Researcher: The site centres on a tryptophan in a helix of the target, a DNA polymerase beta-like N-terminal domain-containing protein from Chloroflexota. The binder is a nanobody, numbered sequentially along its chain.

The target sequence is: MSNEEISSIFRELADLLIQKKENWFKIRSYRKVADEIDKLPVDLSVLSNENRLREIPGVGDAIEKKIKEILTTGKLQLIERLKSEIEEELIEKPR

The starting nanobody is: QVQLQESGGGLVQAGGSLRLSCAASGRTGGLDIMGWFRQAPGKEREFVAAIVRSGGITYDADSVKGRFAISRDNAKNTVYLQMNSLKPEDTAVYYCAADAWVRIGGYRQWRLYWGQGTQVTVSS

Computed backbone of the complex, before any changes:
Amino acid sequence: MSNEEISSIFRELADLLIQKKENWFKIRSYRKVADEIDKLPVDLSVLSNENRLREIPGVGDAIEKKIKEILTTGKLQLIERLKSEIEEELIEKPR
Amino acid sequence: QVQLQESGGGLVQAGGSLRLSCAASGRTGGLDIMGWFRQAPGKEREFVAAIVRSGGITYDADSVKGRFAISRDNAKNTVYLQMNSLKPEDTAVYYCAADAWVRIGGYRQWRLYWGQGTQVTVSS
């Protein structure tokens, strides 16, 4: 996966968290990480294989785990869960 | 590159109301989520309310839910906080905050901007 594809996933997560009315600073952390990923001179997979993900500004334990999940599975389960929750809310509250 | 200027703070009796305004100026084309934080003496800055660019989604802290209402006028690049049923516990410096993006090298870069703050004092 390209860095651009991965940063796009984090931006999608931030947009879903906005819809779920999540904490503003949590939303910002994902937007910031997406920005930092776009600026990287090397692929995220290289940094992950070298155990250097934490060198990326804004990447702590939780975000490192999410990056590794995306690199290994091609998606983020949290995004799928949030999409499902939002879809259920629309069906159960039609107005 | 974005300046935020708050107004409308002051002294008010418990149970009263105030309306805060925050006008954004400068390079405002990338403005997105805007909102309010507050800091009481001896406490950390805490979230109060936020509103997305479209105005269709608002966020309220539990401590102000039902009493404060956030709104925005995108033509004026201004966000408002209507504060009703004020309590002494609402006494704080209120800060406007905004997320805005700028484009650098073909990429979006999100920046968080803060106002200087406006004092709200609620007396009993």
């Amino acid at each position: 996966m390209s860095n651009e594809e991965i940063s796009s996933i984090f931006r999608e997560l931030a947009d879903l968290l906005i819809q779920k009315k999540e904490n503003w600073f949590k939303i910002r952390s994902y937007r910031k990480v997406a920005d930092e990923i776009d600026k990287l001179p090397v692929d995220l997979s290289v940094l992950s294989n070298e155990n250097r993900l934490r060198e990326i500004p804004g990447v702590g334990d939780a975000i490192e785990k999410k990056i590794k999940e995306i690199l290994t599975t091609g998606k983020l389960q949290l995004i799928e869960r949030l999409k499902s929750e939002i879809e259920e809310e629309l069906i159960e509250k039609p107005r | 590159q974005v300046q935020l200027q708050e107004s409308g703070g002051g002294l008010v009796q418990a149970g009263g109301s105030l309306r805060l305004s925050c006008a954004a100026s400068g390079r405002t084309g990338g403005l997105d989520i805007m909102g309010w934080f507050r800091q009481a003496p001896g406490k950390e800055r805490e979230f109060v309310a936020a509103i997305v660019r479209s105005g269709g989604i608002t966020y309220d802290a539990d401590s102000v839910k039902g009493r404060f209402a956030i709104s925005r006028d995108n033509a004026k690049n201004t966000v408002y906080l209507q504060m009703n049923s004020l309590k002494p516990e609402d006494t704080a410096v209120y800060y406007c905050a905004a997320d805005a993006w700028v484009r650098i090298g073909g990429y979006r870069q999100w920046r968080l901007y803060w106002g200087q703050g406006t004092q709200v004092t609620v007396s009993s």

How do they meet?

Modeller: Every structure here, and every verdict on binding, is computed rather than measured. The target's Trp24 is surrounded by binder residues, including Ile33, Phe37, Phe47, Ala50 and Ala97. To one side, CDR2 lies along the target's Ile18 to Glu22. To the other, CDR3 meets its charged Arg28, Arg31, Asp35 and Asp38.

Researcher: How does changing the binder's aspartate 32 to methionine and aspartate 99 to glutamate alter the interaction?

Modeller: The predicted interaction is greatly diminished. Originally, Asp32 in CDR1 forms a salt bridge with the target's Arg31, while Asp99 in CDR3 pairs with Arg28 and hydrogen-bonds to Trp24. The variant has no reliable placement on the target. Methionine removes a charge and glutamate holds one farther out, so either could be responsible.

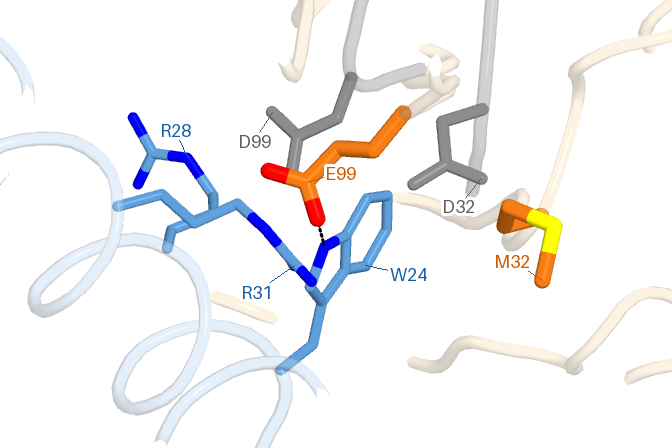
Aspartate 32 to methionine and aspartate 99 to glutamate beside Trp24, Arg28 and Arg31, with old side chains gray, new ones orange and target residues blue. Throughout, dashed lines are the polar contacts of just the one model drawn; the text counts only contacts that most of the models share.

Researcher: Is the design with aspartate 99 to asparagine and glutamine 109 to asparagine worth pursuing?

Modeller: No, it is predicted to bind far worse, again with no dependable pose. Asparagine cannot replace Asp99's salt bridge to the target's Arg28, and it is shorter than Gln109, which rests against the target's Asp35. Both designs alter Asp99, suggesting it matters, though neither isolates it.

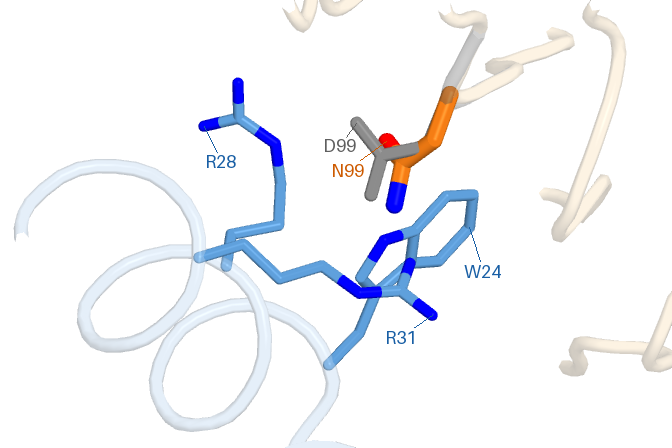
Aspartate 99 to asparagine, laid onto the earlier pose, with the target's Trp24, Arg28 and Arg31.

Researcher: Should isoleucine 33 to methionine count as a gain of binding?

Modeller: Yes, it gains predicted binding and becomes the baseline. In CDR1, Ile33 packs against the target's Trp24, whereas Met33 reaches Ile18 too. The binder's Asp99 also adds a salt bridge to Arg31. A longer, flexible side chain probably fills this hydrophobic patch better.

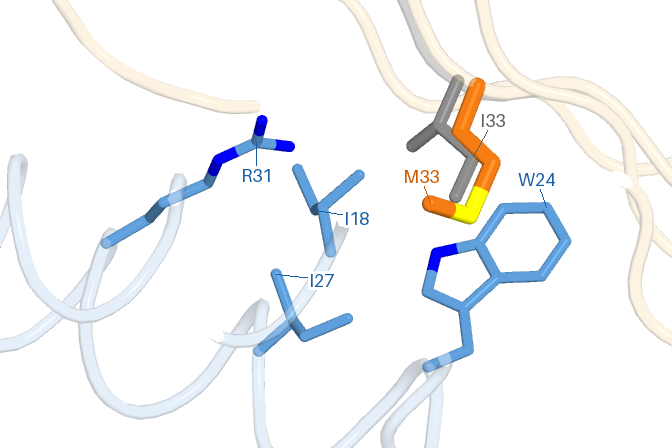
Isoleucine 33 to methionine with the target's Ile18, Trp24, Ile27 and Arg31.

Researcher: What does alanine 98 to methionine do to the interaction?

Modeller: The modelled interaction is essentially unaltered, so the baseline stays. Either residue at this CDR3 position only grazes the target's Trp24, and the binder's Met33 loses its contact with Ile18. The extra bulk apparently finds nothing useful to fill.

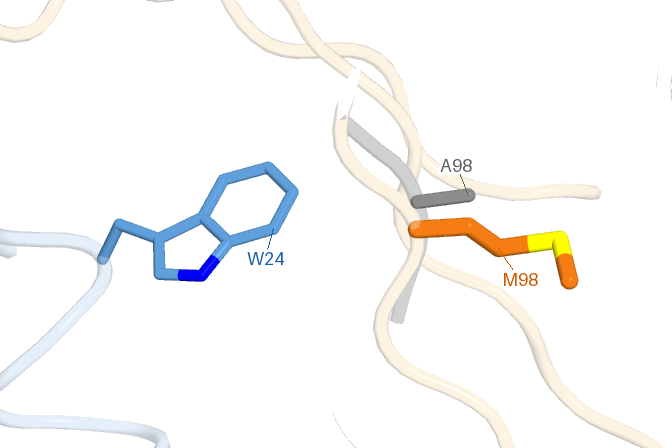
Alanine 98 to methionine near the target's Trp24.

Researcher: Is tryptophan 110 to tyrosine worth taking further?

Modeller: No, it is expected to bind worse. Both residues, in CDR3, lie against the target's Arg31 and make a backbone hydrogen bond to Asp35, so the contacts don't explain the loss. Tryptophan's broader ring may cover the arginine better.

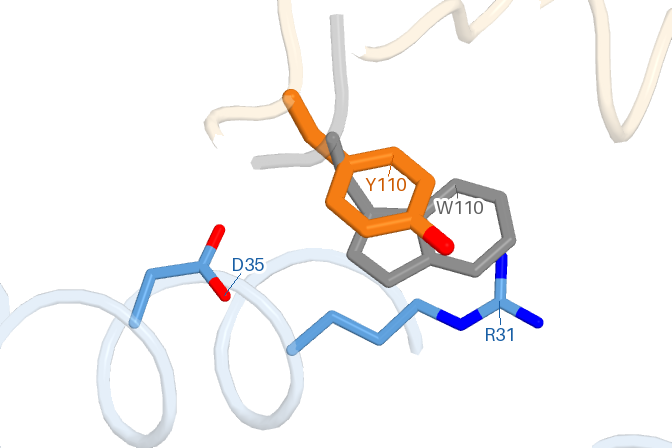
Tryptophan 110 to tyrosine with the target's Arg31 and Asp35.

Researcher: Do isoleucine 57 to valine and tyrosine 107 to arginine together gain binding?

Modeller: No, they lose predicted binding. In CDR2, Ile57 packs against the target's Ile18 and Lys21, but the shorter valine merely brushes Ile18. In CDR3, Tyr107 rests on the target's Asp38, while arginine makes no lasting contact despite its complementary charge. Either loss could account for the result.

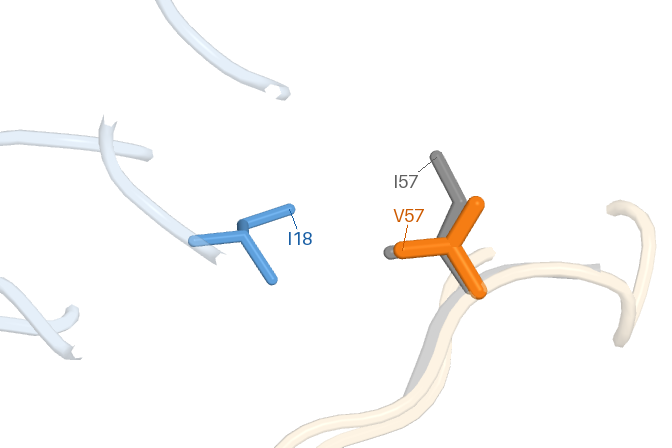
Isoleucine 57 to valine beside the target's Ile18, with the old binder laid onto the new pose.

Researcher: How does glycine 35 to leucine affect the interaction?

Modeller: It is sharply diminished in the prediction. The binder's Gly35, at the end of CDR1, sits just at the edge of the target's Trp24, and with leucine no convincing pose emerges. A side chain here probably takes space the tryptophan needs.

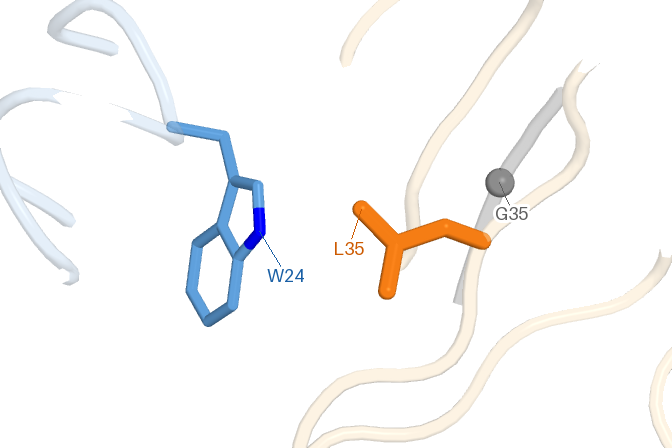
Glycine 35 to leucine beside the target's Trp24.

Researcher: Does tyrosine 59 to tryptophan merit pursuing?

Modeller: Yes, it is predicted to bind better and is the new baseline. In CDR2, Tyr59 packs against the target's Lys21 and hydrogen-bonds to the Ile18 backbone. Trp59 packs against both and hydrogen-bonds to the Glu22 backbone instead. The larger ring seems to cover more nonpolar surface while still offering a hydrogen-bond donor.

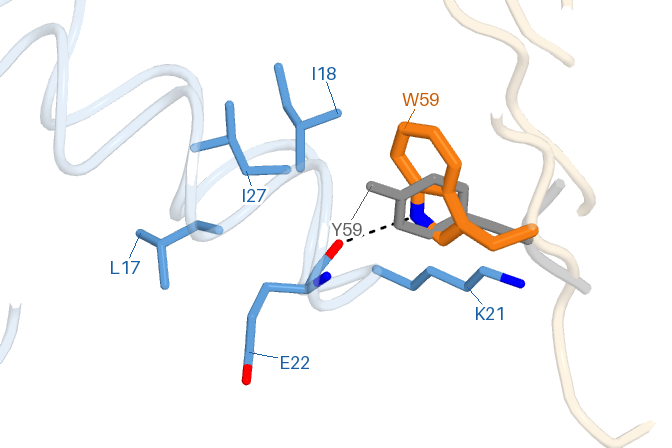
Tyrosine 59 to tryptophan with the target's Leu17, Ile18, Lys21, Glu22 and Ile27.

Researcher: Is tryptophan 59 to arginine a gain-of-binding variant?

Modeller: No, it loses computed binding, so Trp59 stays. Arginine lies against the target's Lys21 and Glu22 and moves the hydrogen bond to the Lys21 backbone, but gives up the packing on Ile18. A broad aromatic face appears to suit this spot better than a flexible, charged chain.

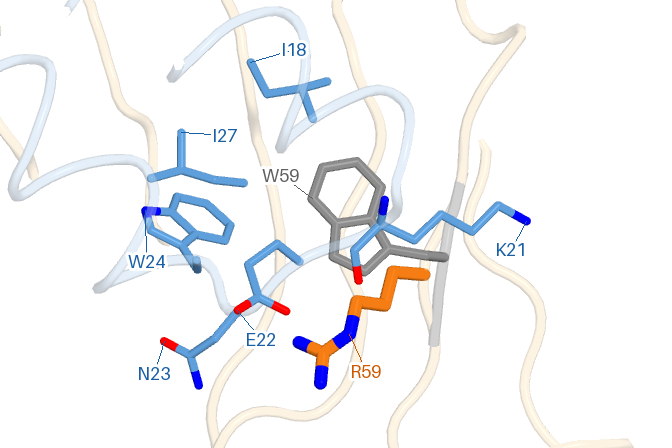
Tryptophan 59 to arginine with the target's Ile18, Lys21, Glu22, Asn23, Trp24 and Ile27.

Researcher: What happens with alanine 100 to valine and arginine 111 to glutamine?

Modeller: The predicted interaction is enhanced, and both CDR3 substitutions enter the baseline. Position 100 makes no persistent target contact before or after, and position 111 only skims the target's Arg28. The gains lie elsewhere: the binder's Met33 now packs against Arg28, and its Gln109 hydrogen-bonds to Lys39. Valine might steady the loop, or glutamine might relieve repulsion from Arg28, but their effects can't be separated.

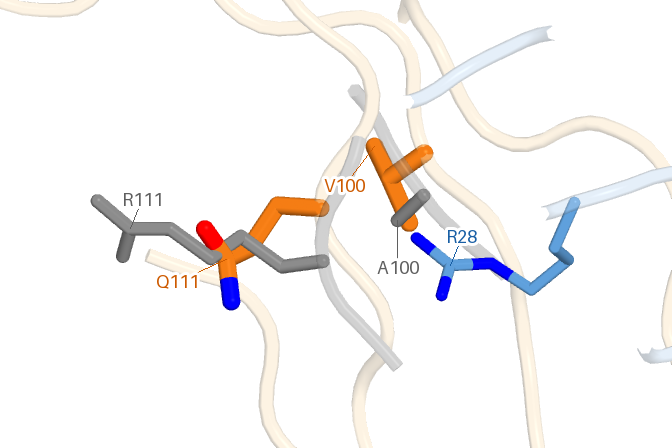
Alanine 100 to valine and arginine 111 to glutamine, with the target's Arg28.

Researcher: Is tryptophan 110 to aspartate worth pursuing?

Modeller: No, it is modelled to bind worse. Aspartate keeps the contacts with the target's Arg31 and Asp35 and adds a salt bridge to Arg11, but puts a negative charge near Asp35. The binder's Asp99 regains contact with Trp24, yet Met33 loses Ile27 and Arg28, and Gln109 loses Lys39. As with tyrosine, giving up the large ring seems costly, and repulsion may add to that.

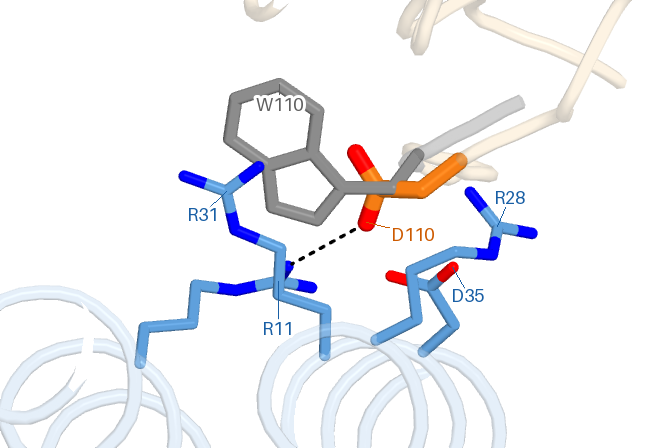
Tryptophan 110 to aspartate with the target's Arg11, Arg28, Arg31 and Asp35.

Researcher: Should glutamine 111 to isoleucine be considered a gain?

Modeller: No, predicted binding falls. Both residues hardly reach the target's Arg28. The binder's Leu112 picks up Phe25, but Met33 again loses Ile27 and Arg28, and Gln109 its hydrogen bond to Lys39. The effect looks indirect, perhaps because a branched, nonpolar residue shifts CDR3.

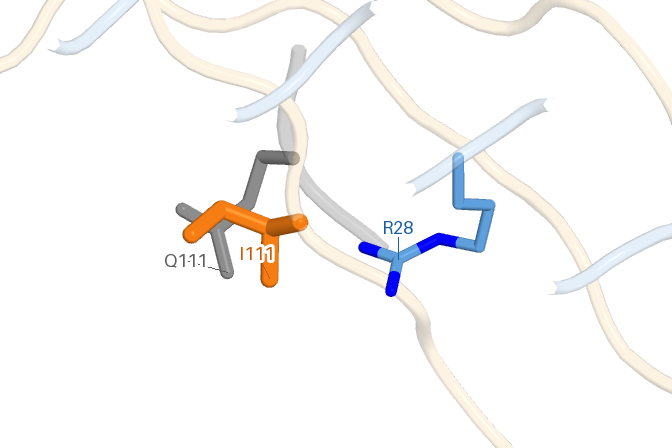
Glutamine 111 to isoleucine near the target's Arg28.

Researcher: How does threonine 58 to serine alter the interaction?

Modeller: It leaves the predicted interaction about the same, and the baseline keeps threonine. This CDR2 residue hydrogen-bonds to the target's Lys21 through its backbone, which serine does equally, so the methyl group seems dispensable.

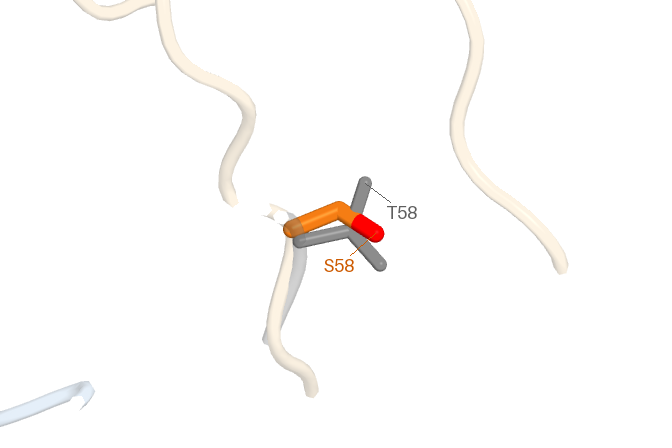
Threonine 58 to serine, with no target residue close enough to be drawn.

Researcher: Is methionine 34 to leucine worth keeping?

Modeller: Not for binding, which is predicted to be about unchanged. Both residues, in CDR1, are only marginally in touch with the target's Trp24. The neighbouring Met33 loses its packing on Arg28, without evident cost.

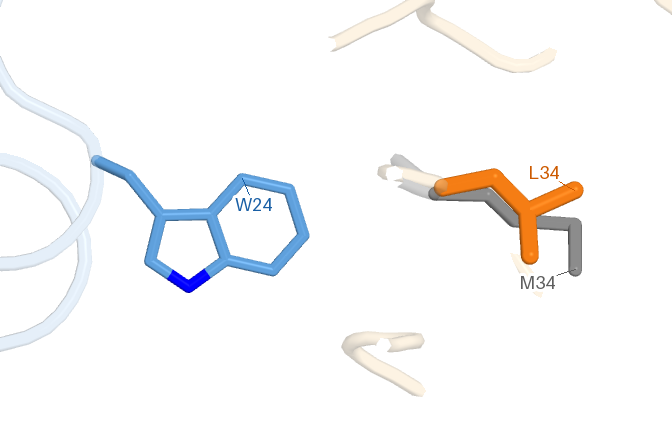
Methionine 34 to leucine near the target's Trp24.

Researcher: Do glycine 35 to arginine and tryptophan 110 to tyrosine make a gain-of-binding variant?

Modeller: No, the predicted loss is large, and the nanobody sits differently. Its Arg35 lies against the target's Leu90, whereas glycine bordered Trp24. Its Tyr110 leaves Arg31 and Asp35 and only brushes Gln19 and Lys21. Tyrosine alone preserved those original contacts in an earlier baseline, while leucine at 35 was disruptive, so crowding at 35 is the likelier cause.

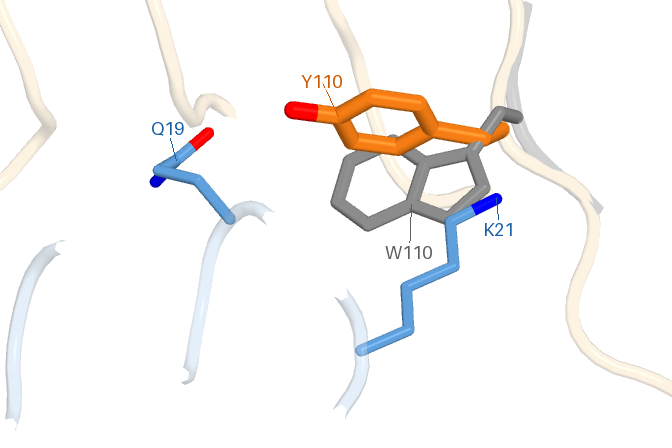
Tryptophan 110 to tyrosine with the target's Gln19 and Lys21, the old binder laid onto the new pose.

Researcher: What does leucine 112 to phenylalanine do to the interaction?

Modeller: The computed interaction is diminished. In CDR3, Leu112 packs against the target's Trp24 and Arg28, and phenylalanine adds Phe25. The binder's Asp99 regains its hydrogen bond to Trp24, but Met33 loses Ile27 and Arg28, Gln109 loses Lys39, and Arg108 comes near the target's like-charged Arg11. The bigger ring may nudge the loops out of place.

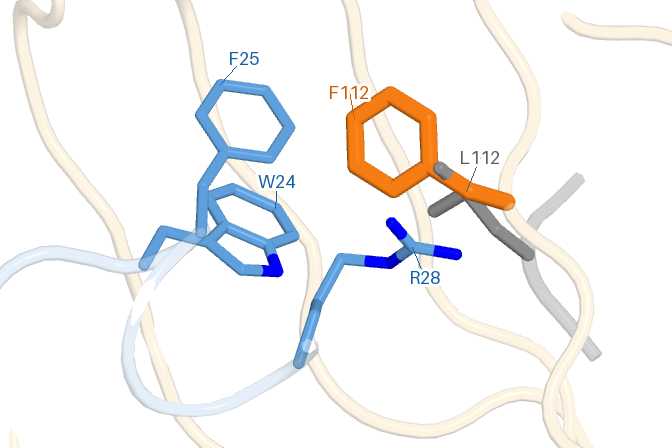
Leucine 112 to phenylalanine with the target's Trp24, Phe25 and Arg28.

Researcher: Which design is best overall?

Modeller: The one carrying isoleucine 33 to methionine, tyrosine 59 to tryptophan, alanine 100 to valine and arginine 111 to glutamine. It is predicted to bind far better than the start, with a confidently modelled interface.

Its sequence is: QVQLQESGGGLVQAGGSLRLSCAASGRTGGLDMMGWFRQAPGKEREFVAAIVRSGGITWDADSVKGRFAISRDNAKNTVYLQMNSLKPEDTAVYYCAADVWVRIGGYRQWQLYWGQGTQVTVSS

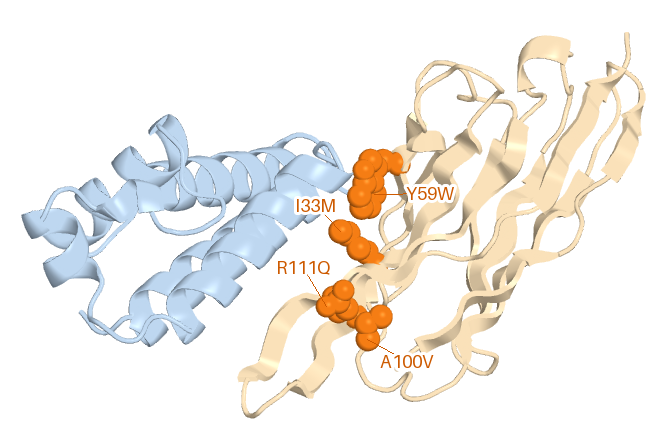
The final complex, target pale blue and binder pale orange, with side chains that differ from the start as orange spheres.

Researcher: What does this target want from a binder?

Modeller: The predictions favor a hydrophobic pocket for its Trp24, lined by the binder's Met33, Phe37, Phe47, Ala50, Ala97 and Leu112, with Gly35 leaving room. They favor Trp59 and probably Ile57 against the target's Ile18 to Glu22 stretch. On the charged side, they favor tryptophan at binder position 110 over the target's Arg31. The best design also keeps Asp32 and Asp99 facing the target's arginines, and Tyr107 and Gln109 near its Asp35, Asp38 and Lys39, though those binder residues are only changed in pairs. Val100 and Gln111 help as a pair, apparently indirectly, while the substitutions at 34, 58 and 98 make little difference.

The predictions argue against bulky side chains at binder position 35, arginine at 59, smaller residues at 110, isoleucine at 111 and phenylalanine at 112. They give no reason to chase an extra salt bridge or ring contact that costs packing elsewhere.